The binder covered a surface of an Imm-5-like domain-containing protein from Bacillota, formed by loops near both ends of the target's chain and by several helices between them. This surface mixed hydrophobic side chains and threonines with lysines and arginines. The starting design, a 69-residue minibinder, met it mainly with its second and third helices.

Target sequence: MAKLRKMLGDVDSPECIAMMRLIETQSETTLARWALGYVESRILPVYKKRAGGDRRLDALVQACQQVVQLHQPGKTGKPWIKEAGQIARETSDPVAQAAARAIAAACGTLTTPTNALGFLFYAAAAVVYDRGLDLPASEMEELTRQLWQDAYASLSAQSITDEPCPAKIQWHC

Starting binder sequence: SPEPMTPREEALLRKLRRRSKKAAFFVQRLAVEGRADEEQLADIIRDAMEDEMTEEEVEELARGILRAA

A model of the two together, with the target as the first chain:
């Protein structure tokens, strides 16, 4: 078996650039709500399929979503973010591990809005490899592009036009 | 106050960037925004580098990125 890249996507791709441009227009609250909802609906099922009944990540996503709903970011999110990372390290199945890493990064949007882009690299790996570990390279590239486009459509649907308090993200250092 | 990366840490960062531009981008932005810890950065580096960095090198790079941020 060829080694599996745990992150898929290209920072220079039109899809990633489009996500950056969209993400920077939105508030930290919108980004956190979106990212947690996205992993709950699209990524958590991929993890649970392979996790043997482990409900810890399901519970962590719900806990993080409550923090956003109650407007309590920061301190209450740090233990969830750390625990999600530990679960990912424990996970040996490569597809489930990519899903767990995506979820951990999505939880990271509670404190660090850059995670609204970064979790998608792992999310793409989870979704694509769930379709098949041995797909031709061209098919993996197309599925990766499709995941990034789905993420853009999903965030666009939840975006606020003319958001007065966009997240302060600088993609270039 | 932040302290610059050592020449060895700079070399490790260049190796990461050549292997995975996305991983280098992500770890550097996480560190600058101030909430990621060494374990989180090490996980991303380890995922990107696999067996092309030792665990010691992964941890050294993660510490250097955080220290310099």
């Amino acid at each position: 078996m060829a080694k599996l890249r745990k992150m898929l996507g290209d920072v220079d791709s039109p899809e990633c650039i489009a996500m950056m441009r969209l993400i920077e227009t939105q508030s930290e609250t919108t980004l956190a709500r979106w990212a947690l909802g996205y992993v709950e609906s699209r990524i958590l099922p991929v993890y649970k399929k392979r996790a043997g009944g482990d409900r810890r990540l399901d519970a962590l996503v719900q806990a993080c979503q409550q923090v956003v709903q109650l407007h309590q970011p920061g301190k209450t999110g740090k233990p969830w973010i750390k625990e999600a990372g530990q679960i990912a390290r424990e996970t040996s199945d490569p597809v489930a591990q990519a899903a767990a890493r995506a979820i951990a990064a999505a939880c990271g949007t509670l404190t660090t809005p850059t995670n609204a882009l970064g979790f998608l690299f792992y999310a793409a790996a989870a979704v694509v490899y769930d379709r098949g570990l041995d797909l031709p390279a061209s098919e993996m590239e197309e599925l990766t592009r499709q995941l990034w486009q789905d993420a853009y459509a999903s965030l666009s649907a939840q975006s606020i036009t003319d958001e007065p308090c966009p997240a302060k993200i600088q993609w270039h250092c | 106050s932040p302290e610059p990366m050592t020449p060895r840490e700079e070399a490790l960062l260049r190796k990461l960037r050549r292997r995975s531009k996305k991983a280098a981008f992500f770890v550097q932005r996480l560190a600058v925004e101030g909430r990621a810890d060494e374990e989180q950065l090490a996980d991303i580096i380890r995922d990107a580098m696999e067996d092309e960095m030792t665990e010691e090198e992964v941890e050294e790079l993660a510490r250097g990125i955080l220290r310099a941020a």

All structures and binding effects described here were computed, and however plausible they seem, none was measured. Each variant was made from the running best, initially the starting design, and compared with it.

## Variant 1: A23P

Predicted binding after A23P was much weaker. The binder's Ala23, in helix 2, had only grazed the target's Met7, and with proline there, no reliable bound structure emerged. Proline lacks the backbone NH used in helical hydrogen bonding, so it may have distorted the helix lying against the target.

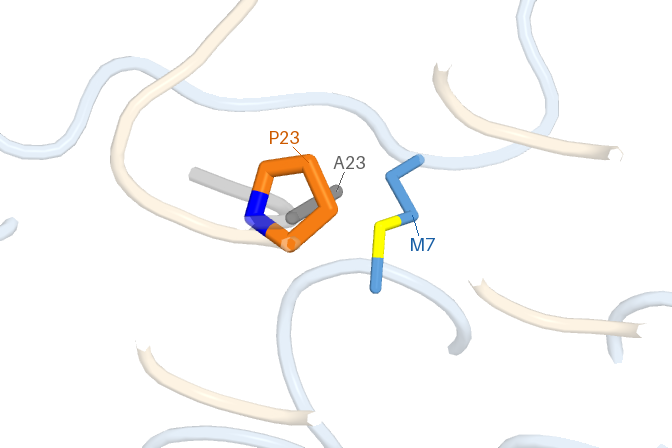
A23P beside the target's Met7, with the old side chain in gray, the new one in orange and target residues in blue. Here and below, any dashes link polar atoms that lie close in one sampled model; the text counts only contacts that most of the models share.

## Variant 2: A23V

In this model, A23V appeared to leave the binder far worse at binding the target. Valine did pack against the target's Met7, but the binder's Lys21 lost contact with the target's Val11, and its Asp47 lost a hydrogen bond to the target's Tyr122. Valine branches close to the backbone and suits helices less well than alanine. Together with the proline result, this suggested a need for a small, helix-friendly residue.

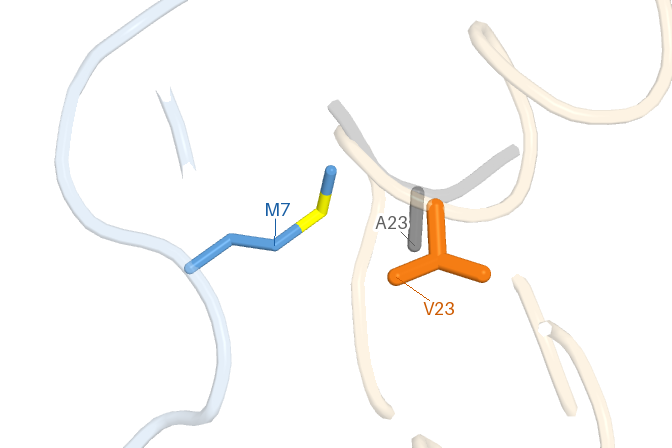
A23V and the target's Met7.

## Variant 3: E50R

The change in this variant, E50R, was predicted to be destabilizing for binding. Glu50, in the binder's loop after helix 3, had rested against the target's Lys3. Arginine reached the target's Lys3 and Lys6 and hydrogen-bonded to the backbone of its Leu4, but also brought a positive charge close to those lysines. Repulsion probably outweighed the added contact.

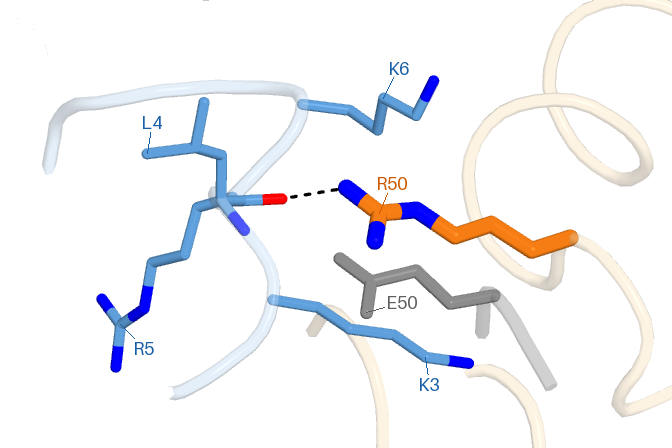
E50R with the target's Lys3, Leu4, Arg5 and Lys6.

## Variant 4: F26M

The F26M variant brought no predicted gain and no real loss. The binder's Phe26, in helix 2, had packed against the target's Thr114, Asn115 and Gly118. Methionine kept Thr114 and Gly118 and traded Asn115 for Phe121. A flexible hydrophobic chain could apparently stand in for the ring, and the starting design remained the running best.

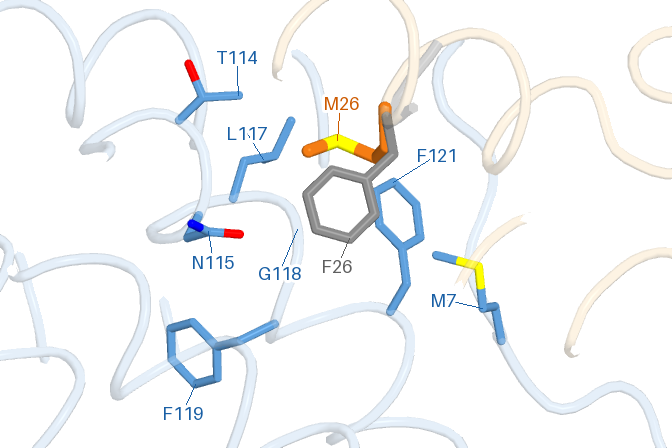
F26M among target residues including Thr114, Asn115, Gly118 and Phe121.

## Variant 5: F25D

Binding after F25D was predicted to be far weaker. The binder's Phe25, also in helix 2, had sat against a hydrophobic patch made of the target's Val11, Met20 and Trp171. With aspartate, the complex could not be modelled with confidence. A short, charged side chain would cover little of this patch and be costly to remove from water, which likely explained the loss.

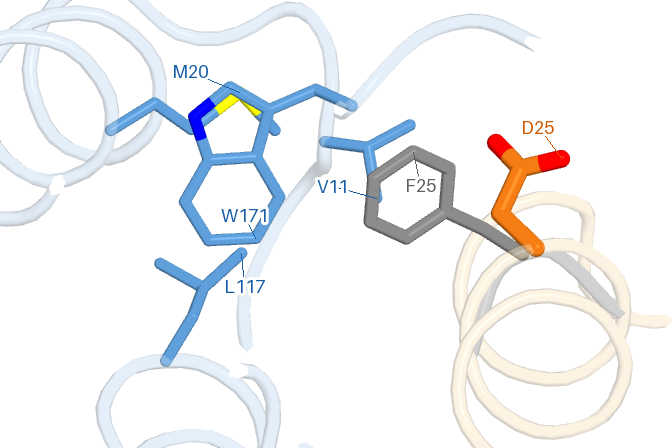
F25D, laid onto the earlier design's pose, with the target's Val11, Met20, Leu117 and Trp171.

## Variant 6: R35Q

R35Q appeared, in the model, to make the binder much worse at binding the target. Arg35, in the binder's loop between helices 2 and 3, had packed against the target's Thr111, and glutamine did the same. The contacts therefore did not explain the drop, though the loss of positive charge was a possible cause.

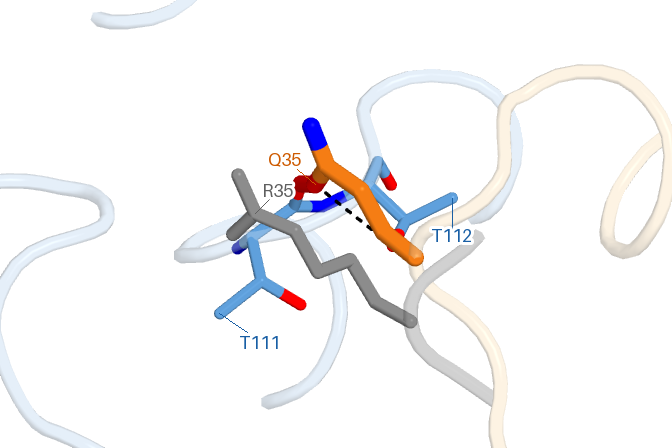
R35Q near the target's Thr111 and Thr112.

## Variant 7: R29M

This variant carried R29M, and the computed verdict was that it destabilized binding. The binder's Arg29, in helix 2, had hydrogen-bonded to the backbone of the target's Gln170 and packed against its Trp171 and Cys173. Methionine touched the target's Trp171 and Thr114 but lost the hydrogen bond and Cys173. Nearby, the binder's Phe25 came away from Trp171, so part of the cost may have come from disturbing a neighbor.

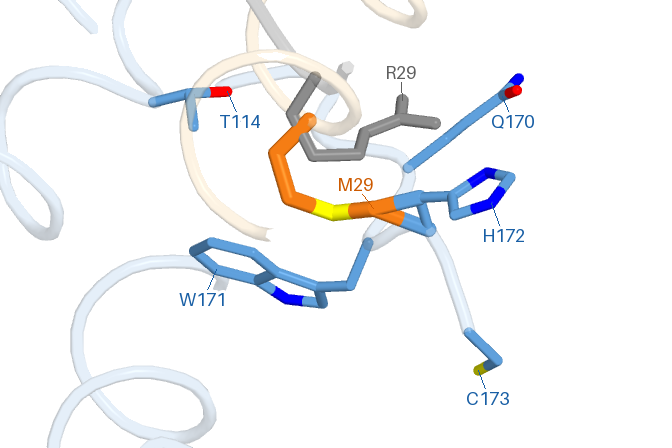
R29M with the target's Thr114 and its terminal residues Gln170 to Cys173.

## Variant 8: D47Q

The D47Q variant was dropped, as it was predicted to bind far worse. Asp47, in the binder's helix 3, had formed a salt bridge with the target's Arg101 and a hydrogen bond with its Tyr122, while packing against both and against its Lys6. Glutamine still touched Lys6 and Arg101 but made neither polar interaction. A longer, neutral amide was apparently a poor substitute for a carboxylate among these basic residues.

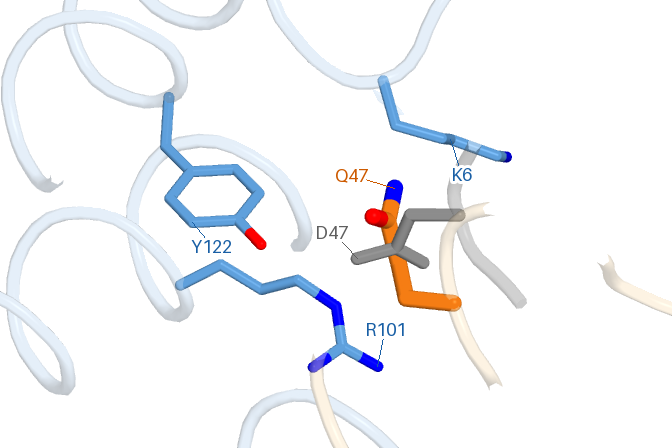
D47Q with the target's Lys6, Arg101 and Tyr122.

## Variant 9: V32L

Predicted binding after V32L was stronger. Val32, late in the binder's helix 2, had scarcely reached the target's Cys173, whereas the longer leucine packed against it. The binder's Arg29 also gained a hydrogen bond to the backbone of the target's Trp171, and its Ile44 met the target's Tyr122. Extra reach and leucine's preference for helices may both have helped. V32L was carried forward in the new running best.

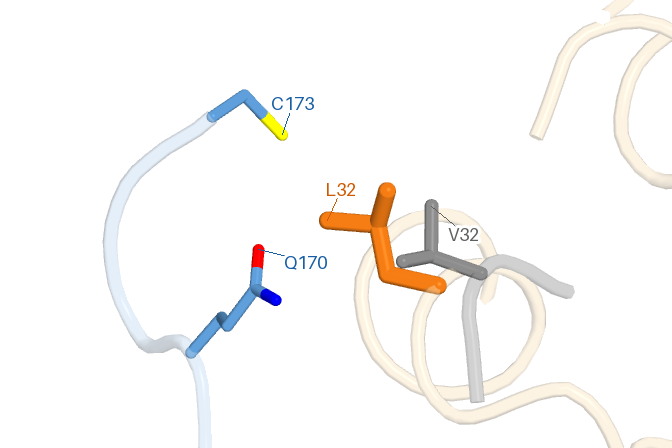
V32L beside the target's Gln170 and Cys173.

## Variant 10: R35K

In this model, R35K seemed to leave the binder no better or worse at binding the target. In the running best, the binder's Arg35 only brushed the target's Thr111 and Thr112, as did lysine. Tolerance of lysine but not glutamine hinted that positive charge mattered here, although the two were tried in different backgrounds. The edit was not kept.

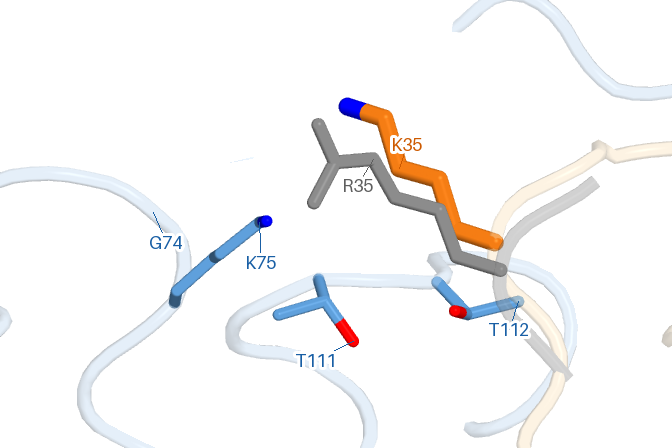
R35K with the target's Gly74, Lys75, Thr111 and Thr112.

## Variant 11: F26H

The edit here, F26H, was judged by the prediction to be about neutral for binding. Histidine at binder position 26 kept the packing against the target's Asn115 and Gly118, lost its Thr114, and added a hydrogen bond to Asn115. The new polar interaction may have offset the smaller, less hydrophobic ring. The running best was unchanged.

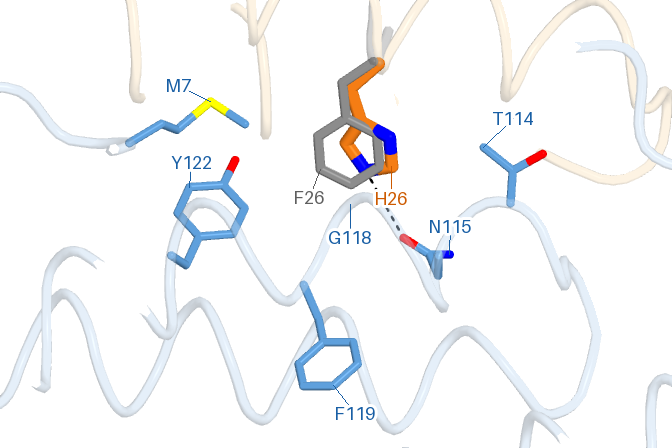
F26H among target residues including Thr114, Asn115 and Gly118.

## Variant 12: L32P

The L32P variant was set aside, with much poorer predicted binding. Where the binder's Leu32 had packed against the target's Cys173, proline made only glancing contact with that residue and Gln170. Farther away, the binder's Asp47 lost a salt bridge to the target's Lys6 and its packing against the target's Tyr122. Proline probably both gave up leucine's reach and strained the end of helix 2.

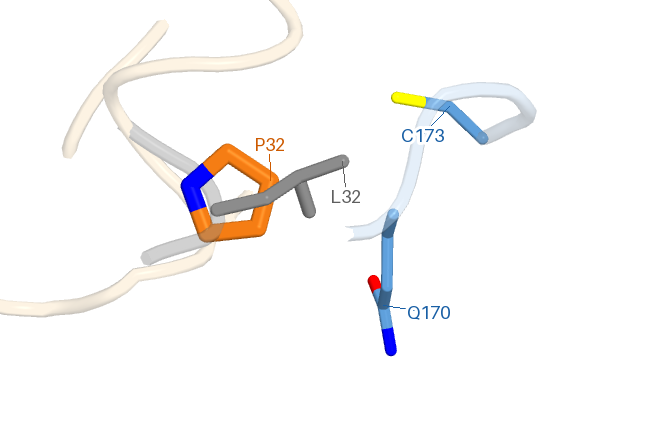
L32P beside the target's Gln170 and Cys173.

## Variant 13: L30H

Binding after L30H was computed to be much weaker. The binder's Leu30, in helix 2, had packed against the target's Thr112 and Thr114. Histidine kept these contacts and added hydrogen bonds to the target's Thr114 and Asn115, yet the binder's Lys22 lost its packing against the target's Leu8 and Gly9. The rigid, polar ring may have shifted the helix, and its hydrogen bonds may not have repaid the cost of leaving water.

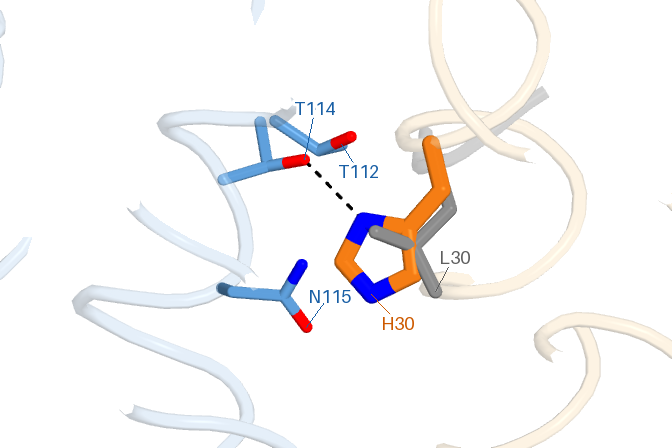
L30H with the target's Thr112, Thr114 and Asn115.

## Variant 14: F25M

As modelled, F25M appeared to leave the binder worse at binding the target. Methionine at binder position 25 still touched the target's Val11 and Met20 but lost its Trp171. The penalty was milder than with aspartate, suggesting that hydrophobicity met part of the need, while the broad phenyl ring was better at spanning the patch.

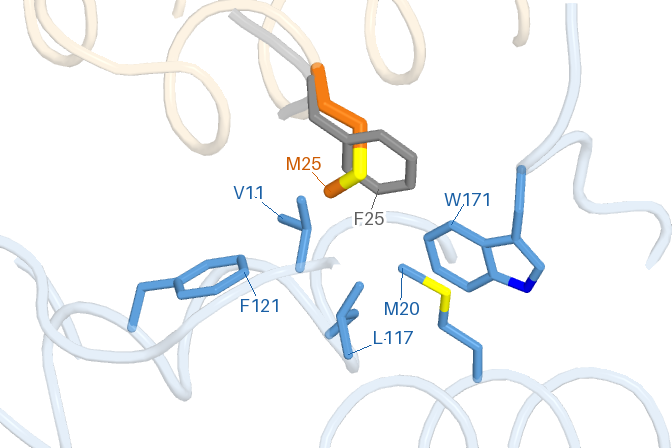
F25M with the target's Val11, Met20, Leu117, Phe121 and Trp171.

## Variant 15: R29G

This variant's change, R29G, came out roughly neutral for predicted binding. The binder's Arg29 had been hydrogen-bonding to the backbone of the target's Gln170 and Trp171 and packing along Trp171 to Cys173. Glycine gave all that up, but its backbone hydrogen-bonded to the target's Thr114, while the binder's Phe25 gained the target's Leu117 and His172, and its Leu32 gained the target's Gln170.

Neighbors thus seemed to compensate, and the earlier methionine result could not be blamed simply on losing arginine, though the backgrounds differed. The edit was not carried forward.

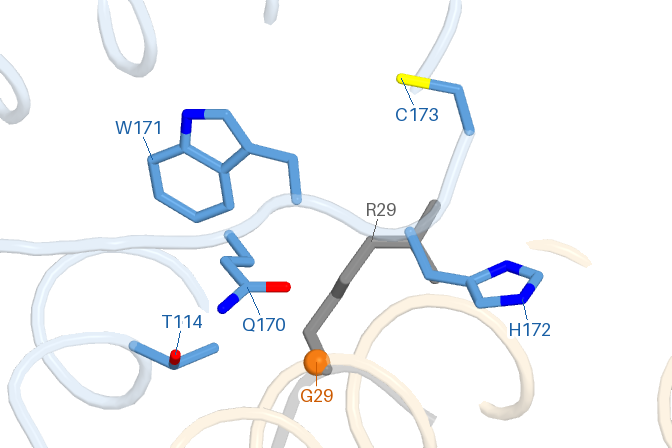
R29G with the target's Thr114, Gln170, Trp171, His172 and Cys173.

## Variant 16: F25I

The F25I variant was predicted to bind worse and was dropped. Isoleucine at binder position 25 kept only the target's Val11, losing its Met20 and Trp171. The binder's Arg29 also came away from the target's Trp171 and His172. Like methionine, isoleucine was hydrophobic but missed Trp171, strengthening the inference that this site needed the size and shape of the ring.

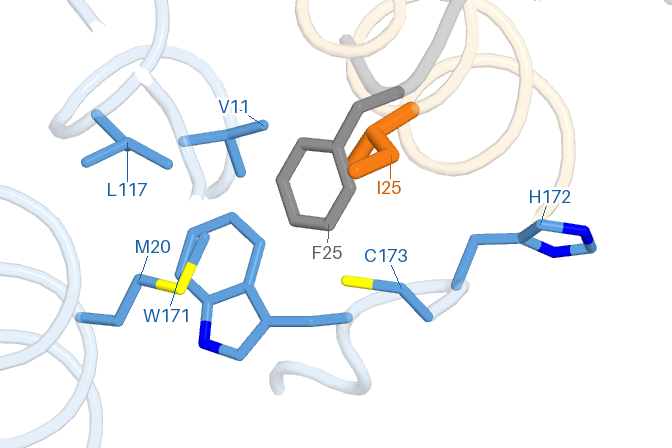
F25I among target residues including Val11, Met20, Trp171 and His172.

## Variant 17: F26W

Predicted binding after F26W was stronger. Tryptophan at binder position 26 gave up the target's Thr114 and kept its Gly118, while reaching its Met7, Ala105, Phe121 and Tyr122 and hydrogen-bonding to its Asn115. The large indole, with its ring NH, seemed to combine what methionine and histidine had offered separately, contact with Phe121 and a bond to Asn115, while filling more of the site. This variant became the running best.

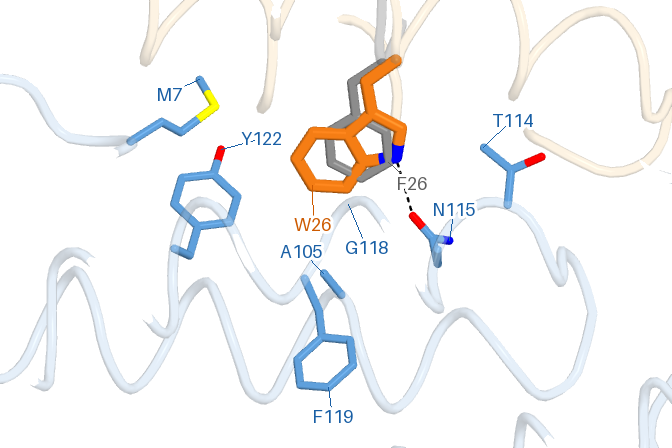
F26W among target residues including Met7, Ala105, Asn115, Gly118 and Tyr122.

## The final design and what the target wanted

The best design overall was F26W/V32L, which was predicted to bind far better than the starting design and had a confidently modelled interface.

Final binder sequence: SPEPMTPREEALLRKLRRRSKKAAFWVQRLALEGRADEEQLADIIRDAMEDEMTEEEVEELARGILRAA

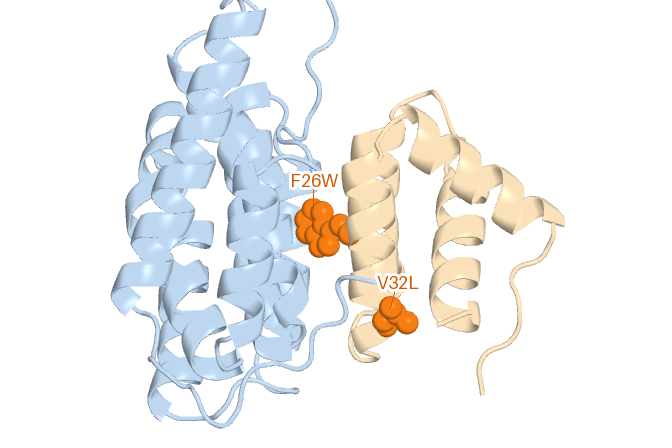
The final complex, with the target in pale blue, the binder in pale orange and the side chains changed by F26W/V32L as orange spheres.

The predictions favored a hydrophobic core on the binder's helix 2. Position 25 did best with phenylalanine, spanning the target's Val11, Met20 and Trp171. Position 26 tolerated methionine and histidine but preferred tryptophan, which reached deeper among the target's Met7, Ala105, Phe121 and Tyr122. Leucine suited position 30, against the target's Thr112, and position 32, against its Cys173. Position 23 did best as alanine, while position 29 accepted arginine or glycine.

Around this core, the predictions favored acids facing the target's basic residues: the binder's Asp47 with the target's Lys6, Arg101 and Tyr122, and its Glu50 with the target's Lys3. Binder position 35 seemed to need a positive charge, and in the final model Arg35 formed a salt bridge with the target's Glu28. The binder's Lys21, Lys22, Glu33, Glu39 and Asp43 also made polar contacts, but their importance went untested.

The predictions argued against proline in the binder's helix 2, valine at position 23, charged or smaller side chains at 25, methionine at 29, histidine at 30, glutamine at 35 or 47, and a positive charge at 50. Added contacts alone were a poor guide, since A23V, E50R and L30H each gained some and still lowered predicted binding.